The site on this bacterial CENP-V/GFA domain-containing protein posed a mixed chemical problem. Aspartate and glutamate side chains shared the surface with arginines, exposed backbone and nonpolar residues, so an antibody Fv had to cover greasy groups while repaying charged ones for the water they lost. All structures and verdicts on binding given here were computed, and none was checked by experiment.

Target sequence: MAERTYHGTCHCGRVAFELRMDPLATQLRKCNCSYCMKAGYKKALMPFDTLTITRGAASLGTYHADPSAWPPGTIDHYFCPSCGVQTFSRGELDEMGGEFWAVNLACLDDLPAASLGAMEVVYEDGRNDRQDRAPEITAYL

Starting Fv: VH: QVQLVQSGAEVKKPGSSVKVSCKASGGNLDRYYMHWVRQAPGQGLEWIGRISFSKGTANYNQKFKGRATITADKSTSTAYMELSSLRSEDTAVYYCARLVFFVLPGSNYWGQGTLVTVSS VL: QIQLTQSPSSLSASVGDRVTITCSASSSVSGVYWYQQKPGKAPKAWIYYTSYLVSGVPSRFSGSGSGTDYTLTISSLQPEDFATYYCQQFYRRSATFGGGTKVEIK

Predicted complex (target, then binder):
Amino acid sequence: MAERTYHGTCHCGRVAFELRMDPLATQLRKCNCSYCMKAGYKKALMPFDTLTITRGAASLGTYHADPSAWPPGTIDHYFCPSCGVQTFSRGELDEMGGEFWAVNLACLDDLPAASLGAMEVVYEDGRNDRQDRAPEITAYL
Amino acid sequence: QVQLVQSGAEVKKPGSSVKVSCKASGGNLDRYYMHWVRQAPGQGLEWIGRISFSKGTANYNQKFKGRATITADKSTSTAYMELSSLRSEDTAVYYCARLVFFVLPGSNYWGQGTLVTVSS
Amino acid sequence: QIQLTQSPSSLSASVGDRVTITCSASSSVSGVYWYQQKPGKAPKAWIYYTSYLVSGVPSRFSGSGSGTDYTLTISSLQPEDFATYYCQQFYRRSATFGGGTKVEIK
Repeated sequence: MAERTYHGTCHCGRVAFELRMDPLATQLRKCNCSYCMKAGYKKALMPFDTLTITRGAASLGTYHADPSAWPPGTIDHYFCPSCGVQTFSRGELDEMGGEFWAVNLACLDDLPAASLGAMEVVYEDGRNDRQDRAPEITAYL
Repeated sequence: QVQLVQSGAEVKKPGSSVKVSCKASGGNLDRYYMHWVRQAPGQGLEWIGRISFSKGTANYNQKFKGRATITADKSTSTAYMELSSLRSEDTAVYYCARLVFFVLPGSNYWGQGTLVTVSS
Repeated sequence: QIQLTQSPSSLSASVGDRVTITCSASSSVSGVYWYQQKPGKAPKAWIYYTSYLVSGVPSRFSGSGSGTDYTLTISSLQPEDFATYYCQQFYRRSATFGGGTKVEIK
């Protein structure tokens, strides 16, 4: 068990960030809501102080989540406007205790495949706004 | 290792006010809410409200709106809850709490409680 | 404004019994959180997000439910489980607690 600093980028490199994370203490969340499905989001919910944008903060594209998945005004999805990669999302929810990041772990360049494969997977039925349960079908997530 | 340390017990007369403090240490707390919860003797837990350290904005249980004021000093990592127009029914242990669950490891911490006794 | 009703308000059971307590919400919620409180102590987080045990909570505890109806179950009651259990929920920018269930060991 060890917290480490990981380095993430979009595909073209215009957006870069750092993330402090212990993969064995972090859940990989797979949600079936329409946004997460279309983004292919390998989502980790992280404390707000664990992510630092190191390049491209001023040029990030922003997309507001579908209300059925995230309440309006509480979630901002960030993507690179040049290459389209969804990098992370900023949120504020009382059940999260305040402000937080959702991070696309696919963007981490130095997280070994073995480490990613060892993470606890949690499935969320976001299509029905039930993040506290898995959907009936998870094989495609 | 987050710790929440509250101010000491208070004895108050009806009609007066009380201000309880809660100092957080052992972590970066400016992005998390601080909750206030009370418990009258022999009774259950009752949510008073919470505050965002970063925004300074508070939300309240409607029951306490108009009497409770929750504030925070980000520079000292201290939250405050003030309750005015005290009555004997306000006799309770007042807790501050940080309730963060969805990230692992979770961050769930309670202060030691502050007994406020309202009697003439 | 979401209200949580816990049932029963109290119970007595023997060591080894299966104990179930319920939490009913006045309208659908995304999940509930359970707290254990022993006399004279601050509450402790026990179960989060309906079914996940907080680190250090014995595996004899479980939580389940969805929508408006949630339960906490102790599969084999132990003497150290004497406590009051509260459910809690978040909705929008507020929180509510249930009235509590006091578990007494016979």

Residues were numbered sequentially along each chain, without an antibody numbering scheme. At the start, heavy-chain Arg31, Arg50 and Lys55 formed salt bridges with target Glu99, Asp94 and Glu92, respectively. Heavy-chain Tyr33 lay along the same segment, hydrogen-bonding to target Glu92 and the backbone of Gly97. Heavy-chain Phe102 and Val103 covered the nonpolar patch around target Leu45, Pro47 and Met96, while light-chain Tyr49 met target Gln131 and Asp132. Each trial modified the best design so far, termed the incumbent.

Trial 1 combined heavy-chain Val100→Pro with light-chain Tyr52→Phe and was strongly disfavored by the calculation. The valine had grazed target Met96 and Gly97, and the tyrosine had rested against target Val122. The variant could not be placed reliably on the target. Proline may have distorted CDR-H3 by restricting its backbone, although its effect was not isolated.

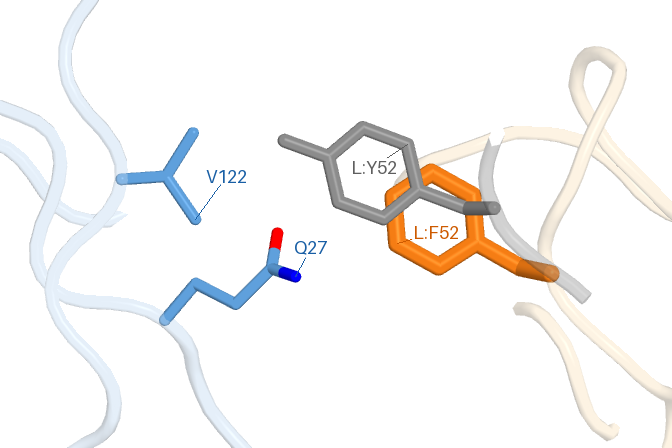
Light-chain Tyr52→Phe beside target Gln27 and Val122, with the old side chain gray, the new one orange and target residues blue. In every panel, a dashed line is a polar contact in that particular model; the text counts only contacts that most of the models share.

In trial 2, heavy-chain Arg31→His and light-chain Tyr52→Arg made the design more likely to bind, by the model. Histidine kept the packing on target Phe48 and the backbone bond to Glu99, but replaced the salt bridge with a hydrogen bond and plausibly relieved repulsion from target Arg90. The new light-chain arginine bonded to the backbone of target Gln131, though close to the like-charged Arg29. Both substitutions were carried forward.

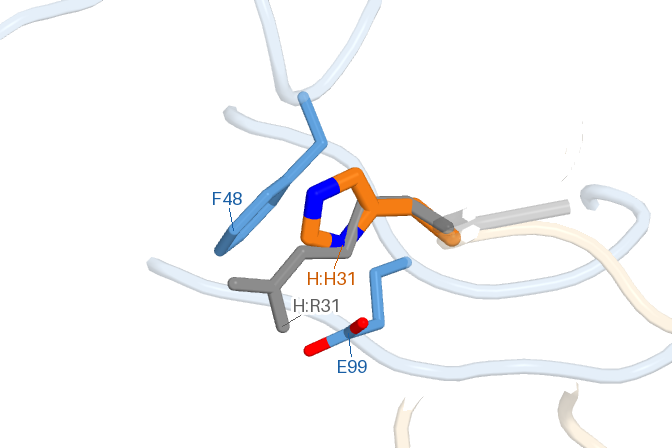
Heavy-chain Arg31→His with target Phe48 and Glu99.

Trial 3 introduced heavy-chain His31→Lys and Val100→Leu with light-chain Ser30→Arg and Tyr49→His, a set the calculation disfavored. Lysine lost the hydrogen bonds to target Glu99, and light-chain His49 lost the packing against target Gln131 and Asp132. New salt bridges from light-chain Arg30 to target Glu95 and Asp129 apparently did not compensate.

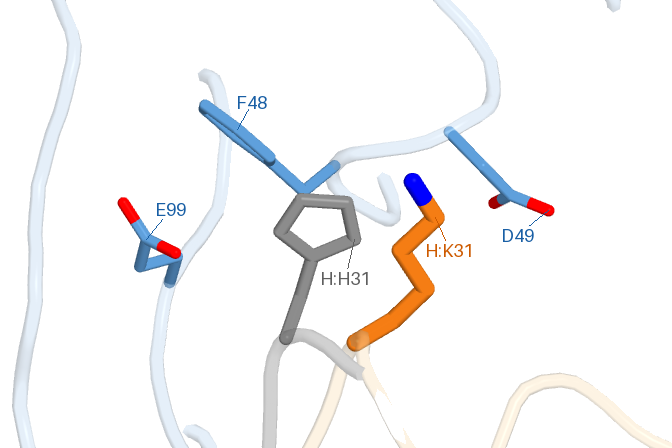
Heavy-chain His31→Lys with target Phe48, Asp49 and Glu99.

With heavy-chain His31→Arg, Phe101→Leu and Leu104→Gly plus light-chain Phe90→Tyr, the design in trial 4 was far less likely to bind, by the model. The histidine had bonded to target Glu99, and light-chain Phe90 had lain against target Asp94 and Glu95. No dependable arrangement of the complex emerged, so contacts could not apportion the loss.

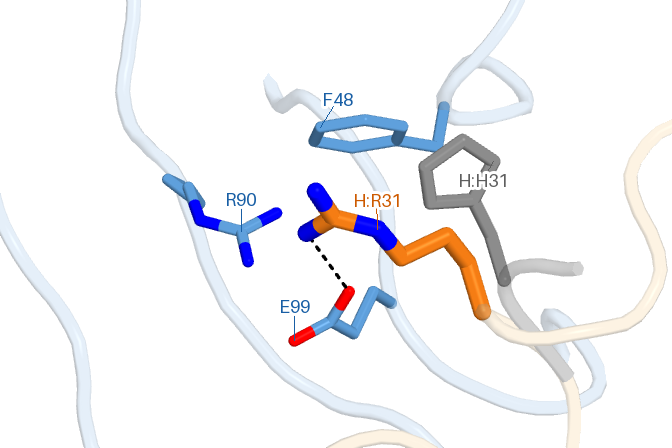
Heavy-chain His31→Arg with target Phe48, Arg90 and Glu99.

Trial 5 paired heavy-chain Phe101→Leu with light-chain Ser30→Gly and was disfavored by the calculation. Unlike the phenylalanine, leucine packed against target Met96 and Gly97, but heavy-chain Val100 and Val103 lost their packing on target Gly97 and Pro47, respectively. Glycine shed most of the serine's faint contacts. The gain at one loop position may have come at its neighbors' expense.

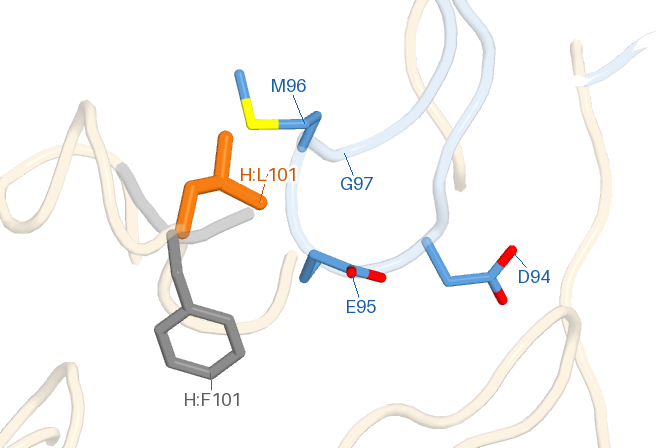
Heavy-chain Phe101→Leu with target Asp94, Glu95, Met96 and Gly97.

Heavy-chain Lys55→Arg and light-chain Arg52→Ser, in trial 6, left the design about as likely to bind, by the model, and the incumbent stayed. Arginine reproduced the lysine's salt bridge to target Glu92 and its proximity to Arg90. Serine made no lasting contact, suggesting that light-chain Arg52 contributed little at this stage.

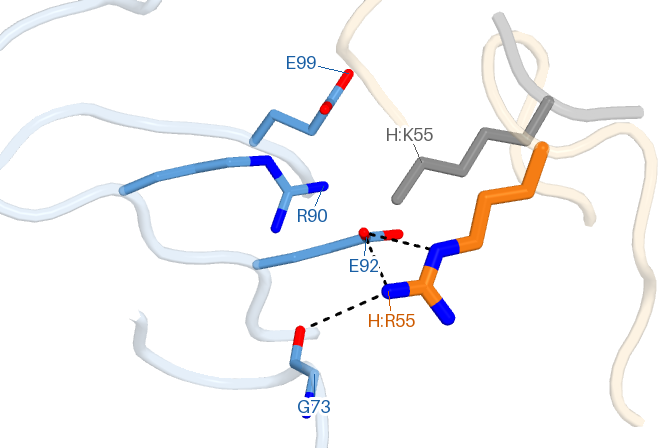
Heavy-chain Lys55→Arg with target Gly73, Arg90, Glu92 and Glu99.

Trial 7 joined heavy-chain His31→Arg to light-chain Ser30→Gly, and the calculation disfavored it heavily. The arginine paired with target Asp49, abandoning the histidine's contacts with target Phe48 and Glu99, while glycine only brushed target Asp132. Trial 5 had included the same glycine with a smaller loss, which pointed to the histidine as valuable.

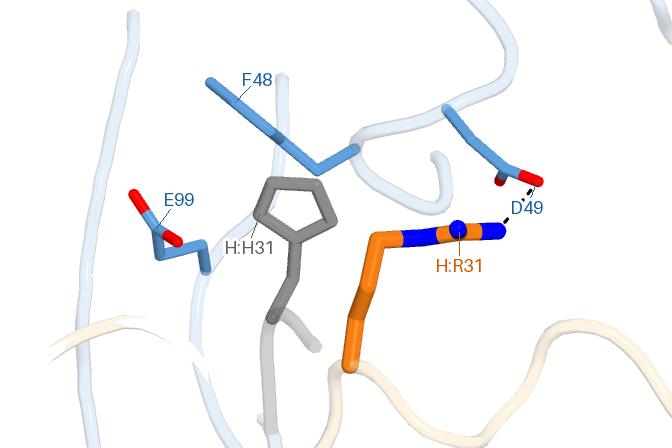
Heavy-chain His31→Arg with target Phe48, Asp49 and Glu99.

In trial 8, heavy-chain Phe102→Met and Val103→Leu were favored by the calculation. Methionine retained contact with target Met96 and added packing and a backbone hydrogen bond with Glu95. Leucine extended the valine's coverage of target Met46 and Pro47 to Leu45, Met96 and Phe100. A flexible side chain beside a longer aliphatic one probably fitted this nonpolar patch more closely. The variant became the incumbent.

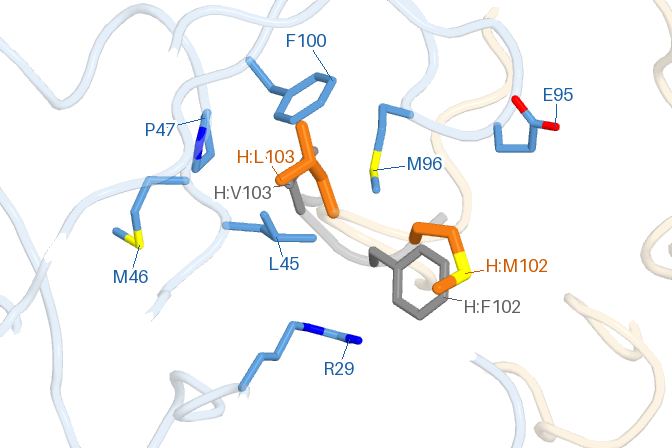
Heavy-chain Phe102→Met and Val103→Leu with target Leu45, Met46, Pro47, Glu95, Met96 and Phe100.

Trial 9 tested heavy-chain Leu103→Tyr and Leu104→Tyr, which the calculation neither favored nor disfavored. The first tyrosine held only target Leu45 and Met96, and the second lost a glancing contact with target Pro47. The contacts did not explain why reduced packing was tolerated. Neither substitution was kept.

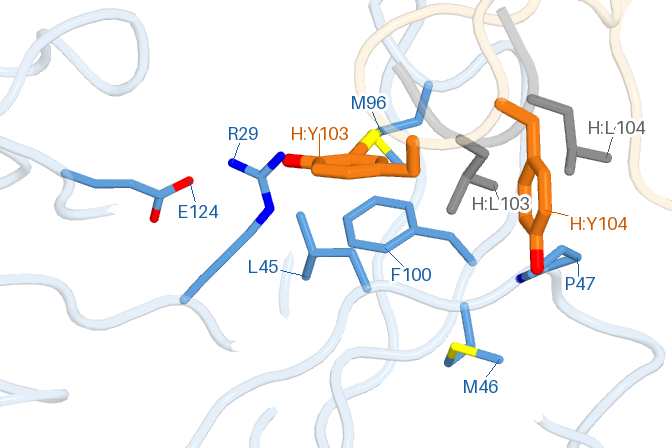
Heavy-chain Leu103→Tyr and Leu104→Tyr with target Leu45, Met46, Pro47, Met96 and Phe100.

Heavy-chain His31→Tyr, Ser54→Pro and Leu103→Ile with light-chain Arg52→Asp made binding much less likely in trial 10, by the model. Tyrosine still lay against target Phe48, but the hydrogen bonds from both histidine and serine to target Glu99 disappeared. Isoleucine missed target Phe100, and the aspartate found no steady partner. Leaving Glu99 without those bonds was a plausible cause.

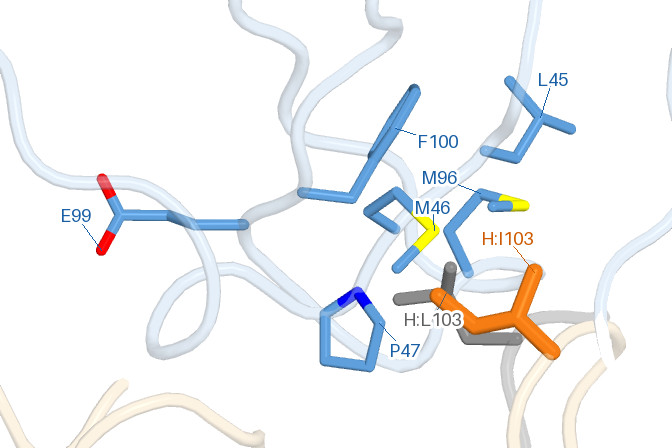
Heavy-chain Leu103→Ile with target Leu45, Met46, Pro47, Met96 and Phe100.

Trial 11, comprising heavy-chain Arg50→Asp and Phe101→Tyr, was sharply disfavored by the calculation. The salt bridge to target Asp94 vanished and the Fv shifted, although tyrosine gained packing on target Glu95, Met96 and Gly97. Reversing a charge that faced this acidic segment probably contributed.

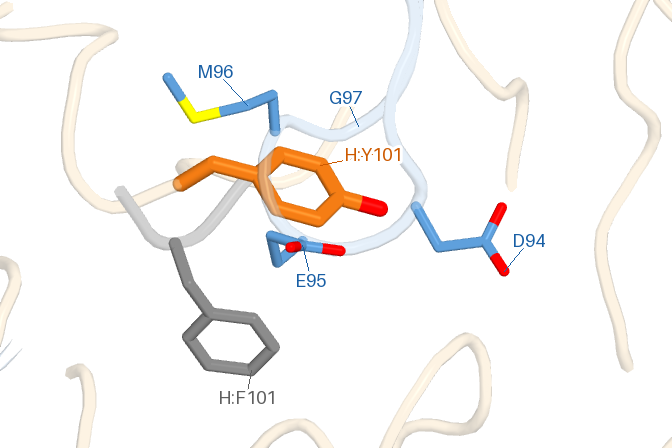
Heavy-chain Phe101→Tyr with target Asp94, Glu95, Met96 and Gly97.

In trial 12, heavy-chain Leu99→Ala and light-chain Ala95→Met gave a design less likely to bind, by the model. The heavy-chain position only skimmed the target before and after, and the light-chain position had no persistent contact. The interface offered no clear explanation; packing within the Fv may have suffered.

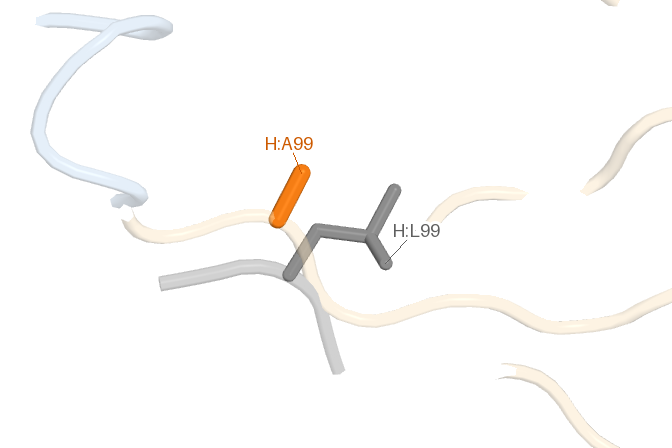
Heavy-chain Leu99→Ala, with no target residue near enough to be drawn.

Trial 13 combined heavy-chain Leu104→Lys with light-chain Gly31→Arg, Tyr49→Ile and Val54→Leu, and the calculation favored it. Where glycine had made no steady contact, arginine bridged target Glu95 and Asp129 and hydrogen-bonded to Gln131. Isoleucine preserved packing on target Gln131 and Asp132, while the other substitutions made little or no contact. Elsewhere, heavy-chain Asn28 and Met102 gained hydrogen bonds to target Asp49 and Arg29, respectively. A cation between two carboxylates seemed the likeliest benefit, though it was not tested alone. All four substitutions entered the incumbent.

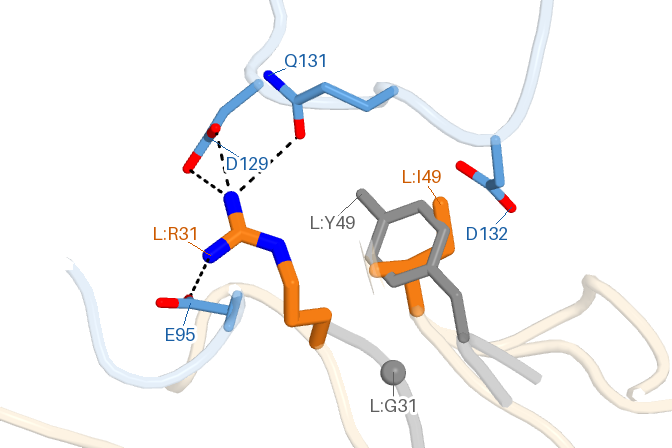
Light-chain Tyr49→Ile and Gly31→Arg with target Glu95, Asp129, Gln131 and Asp132.

Light-chain Arg31→Gln and Ser51→Tyr, in trial 14, made binding less likely, by the model. Neutral glutamine gave up both salt bridges and merely leaned on target Asp132. Tyrosine bonded to that aspartate's backbone in place of the serine's hydrogen bond. The result was consistent with a need for positive charge here.

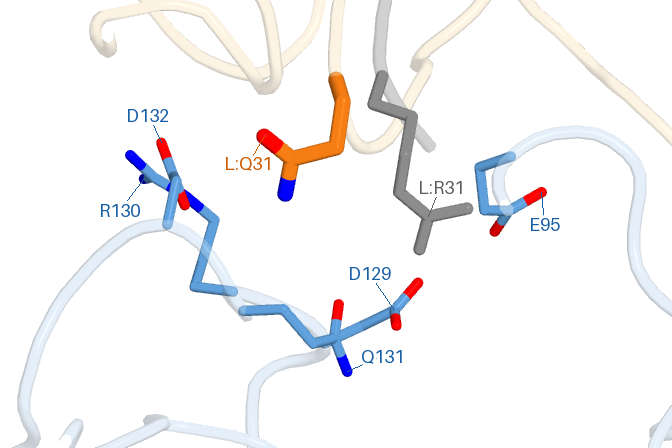
Light-chain Arg31→Gln with target Glu95, Asp129, Arg130, Gln131 and Asp132.

Trial 15 introduced heavy-chain Met102→Phe and light-chain Arg52→Asn and was disfavored by the calculation. Phenylalanine kept the packing on target Glu95, Met96 and Gln131, but its backbone no longer bonded to target Arg29. Asparagine scarcely reached target Asp132, which the arginine had by then engaged through packing and a hydrogen bond. Either loss could have mattered.

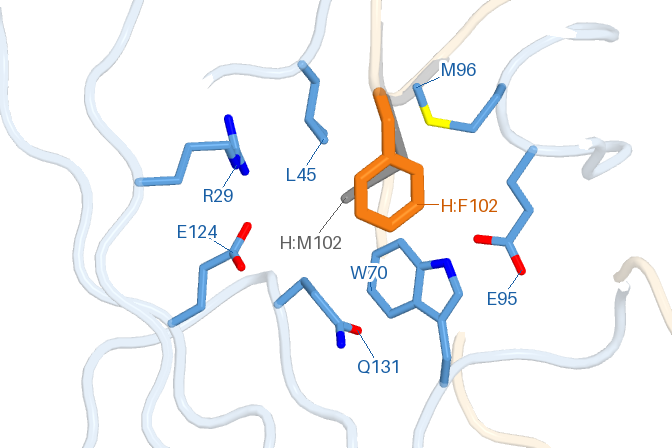
Heavy-chain Met102→Phe with target Arg29, Leu45, Glu95, Met96 and Gln131.

After heavy-chain Ser52→His and Val100→Ile with light-chain Ser51→Thr and Phe90→Leu, the design in trial 16 was less likely to bind, by the model. The Fv moved on the target, histidine bonded to target Glu99, and leucine added contact with target Glu95. However, heavy-chain Asn28 and Ser54 and light-chain position 51 lost their hydrogen bonds, and isoleucine made no steady contact. The rearrangement apparently cost more than it supplied.

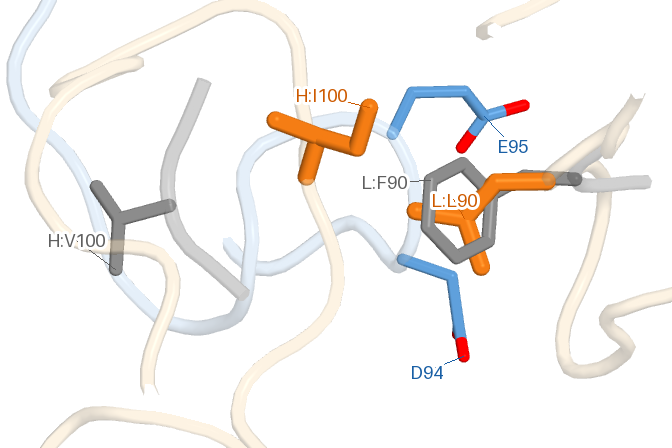
Light-chain Phe90→Leu and heavy-chain Val100→Ile with target Asp94 and Glu95, the old binder superposed on the new pose.

Trial 17 paired heavy-chain Leu99→Val with light-chain Ser30→Phe, which the calculation disfavored. Valine retained the leucine's slight contacts. Phenylalanine pressed against target Asp129 without the serine's hydrogen bond, and neighboring light-chain Arg31 lost its salt bridge to that residue. A nonpolar ring was probably a poor partner for the carboxylate.

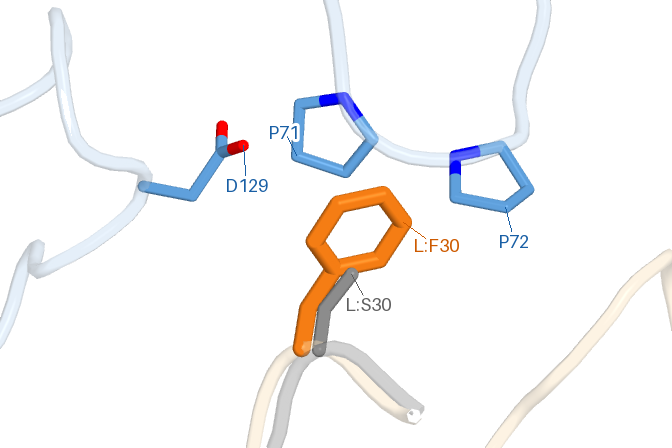
Light-chain Ser30→Phe with target Pro71, Pro72 and Asp129.

The best design overall was that of trial 13, which was far more likely to bind than the start, by the model. It carried heavy-chain Arg31→His, Phe102→Met, Val103→Leu and Leu104→Lys, and light-chain Gly31→Arg, Tyr49→Ile, Tyr52→Arg and Val54→Leu, and its interface was predicted with confidence.

Final Fv: VH: QVQLVQSGAEVKKPGSSVKVSCKASGGNLDHYYMHWVRQAPGQGLEWIGRISFSKGTANYNQKFKGRATITADKSTSTAYMELSSLRSEDTAVYYCARLVFMLKPGSNYWGQGTLVTVSS VL: QIQLTQSPSSLSASVGDRVTITCSASSSVSRVYWYQQKPGKAPKAWIYITSRLLSGVPSRFSGSGSGTDYTLTISSLQPEDFATYYCQQFYRRSATFGGGTKVEIK

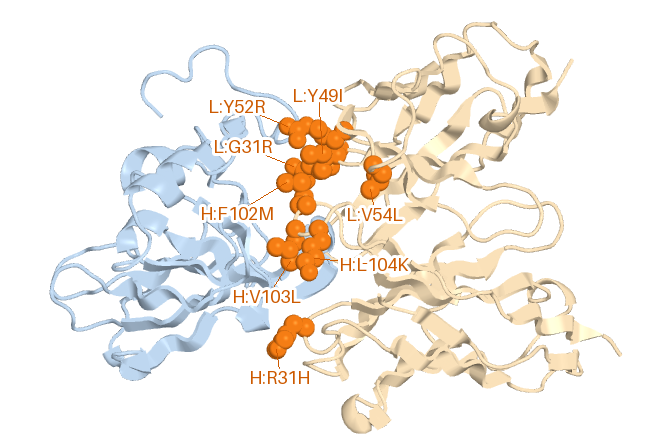
The whole final complex, with the target pale blue, the binder pale orange and side chains that differ from the start as orange spheres.

The predictions favored a binder that gave the target's carboxylates well-placed partners: heavy-chain Arg50 for target Asp94, lysine or arginine at heavy-chain position 55 for target Glu92, and light-chain Arg31 for target Glu95 and Asp129. At target Glu99, near Arg90, they preferred hydrogen bonds from heavy-chain His31 and Ser54. Heavy-chain Tyr33, never varied, lay along the central acidic segment. Flexible nonpolar side chains, heavy-chain Met102 and Leu103, suited the patch around target Met96, although tyrosine was tolerated at 103. Small hydroxyl side chains at light-chain positions 30 and 51 served target Asp129 and Asp132, with light-chain Ile49 and Arg52 packed against the latter.

Because substitutions came in groups, these individual preferences remained inferences. On that basis, the predictions argued against long cations or tyrosine at heavy-chain position 31, an acid at 50, proline at 54 or 100, and smaller side chains at 99. In the light chain, they argued against bulk at position 30 and against removing the positive charge at 31.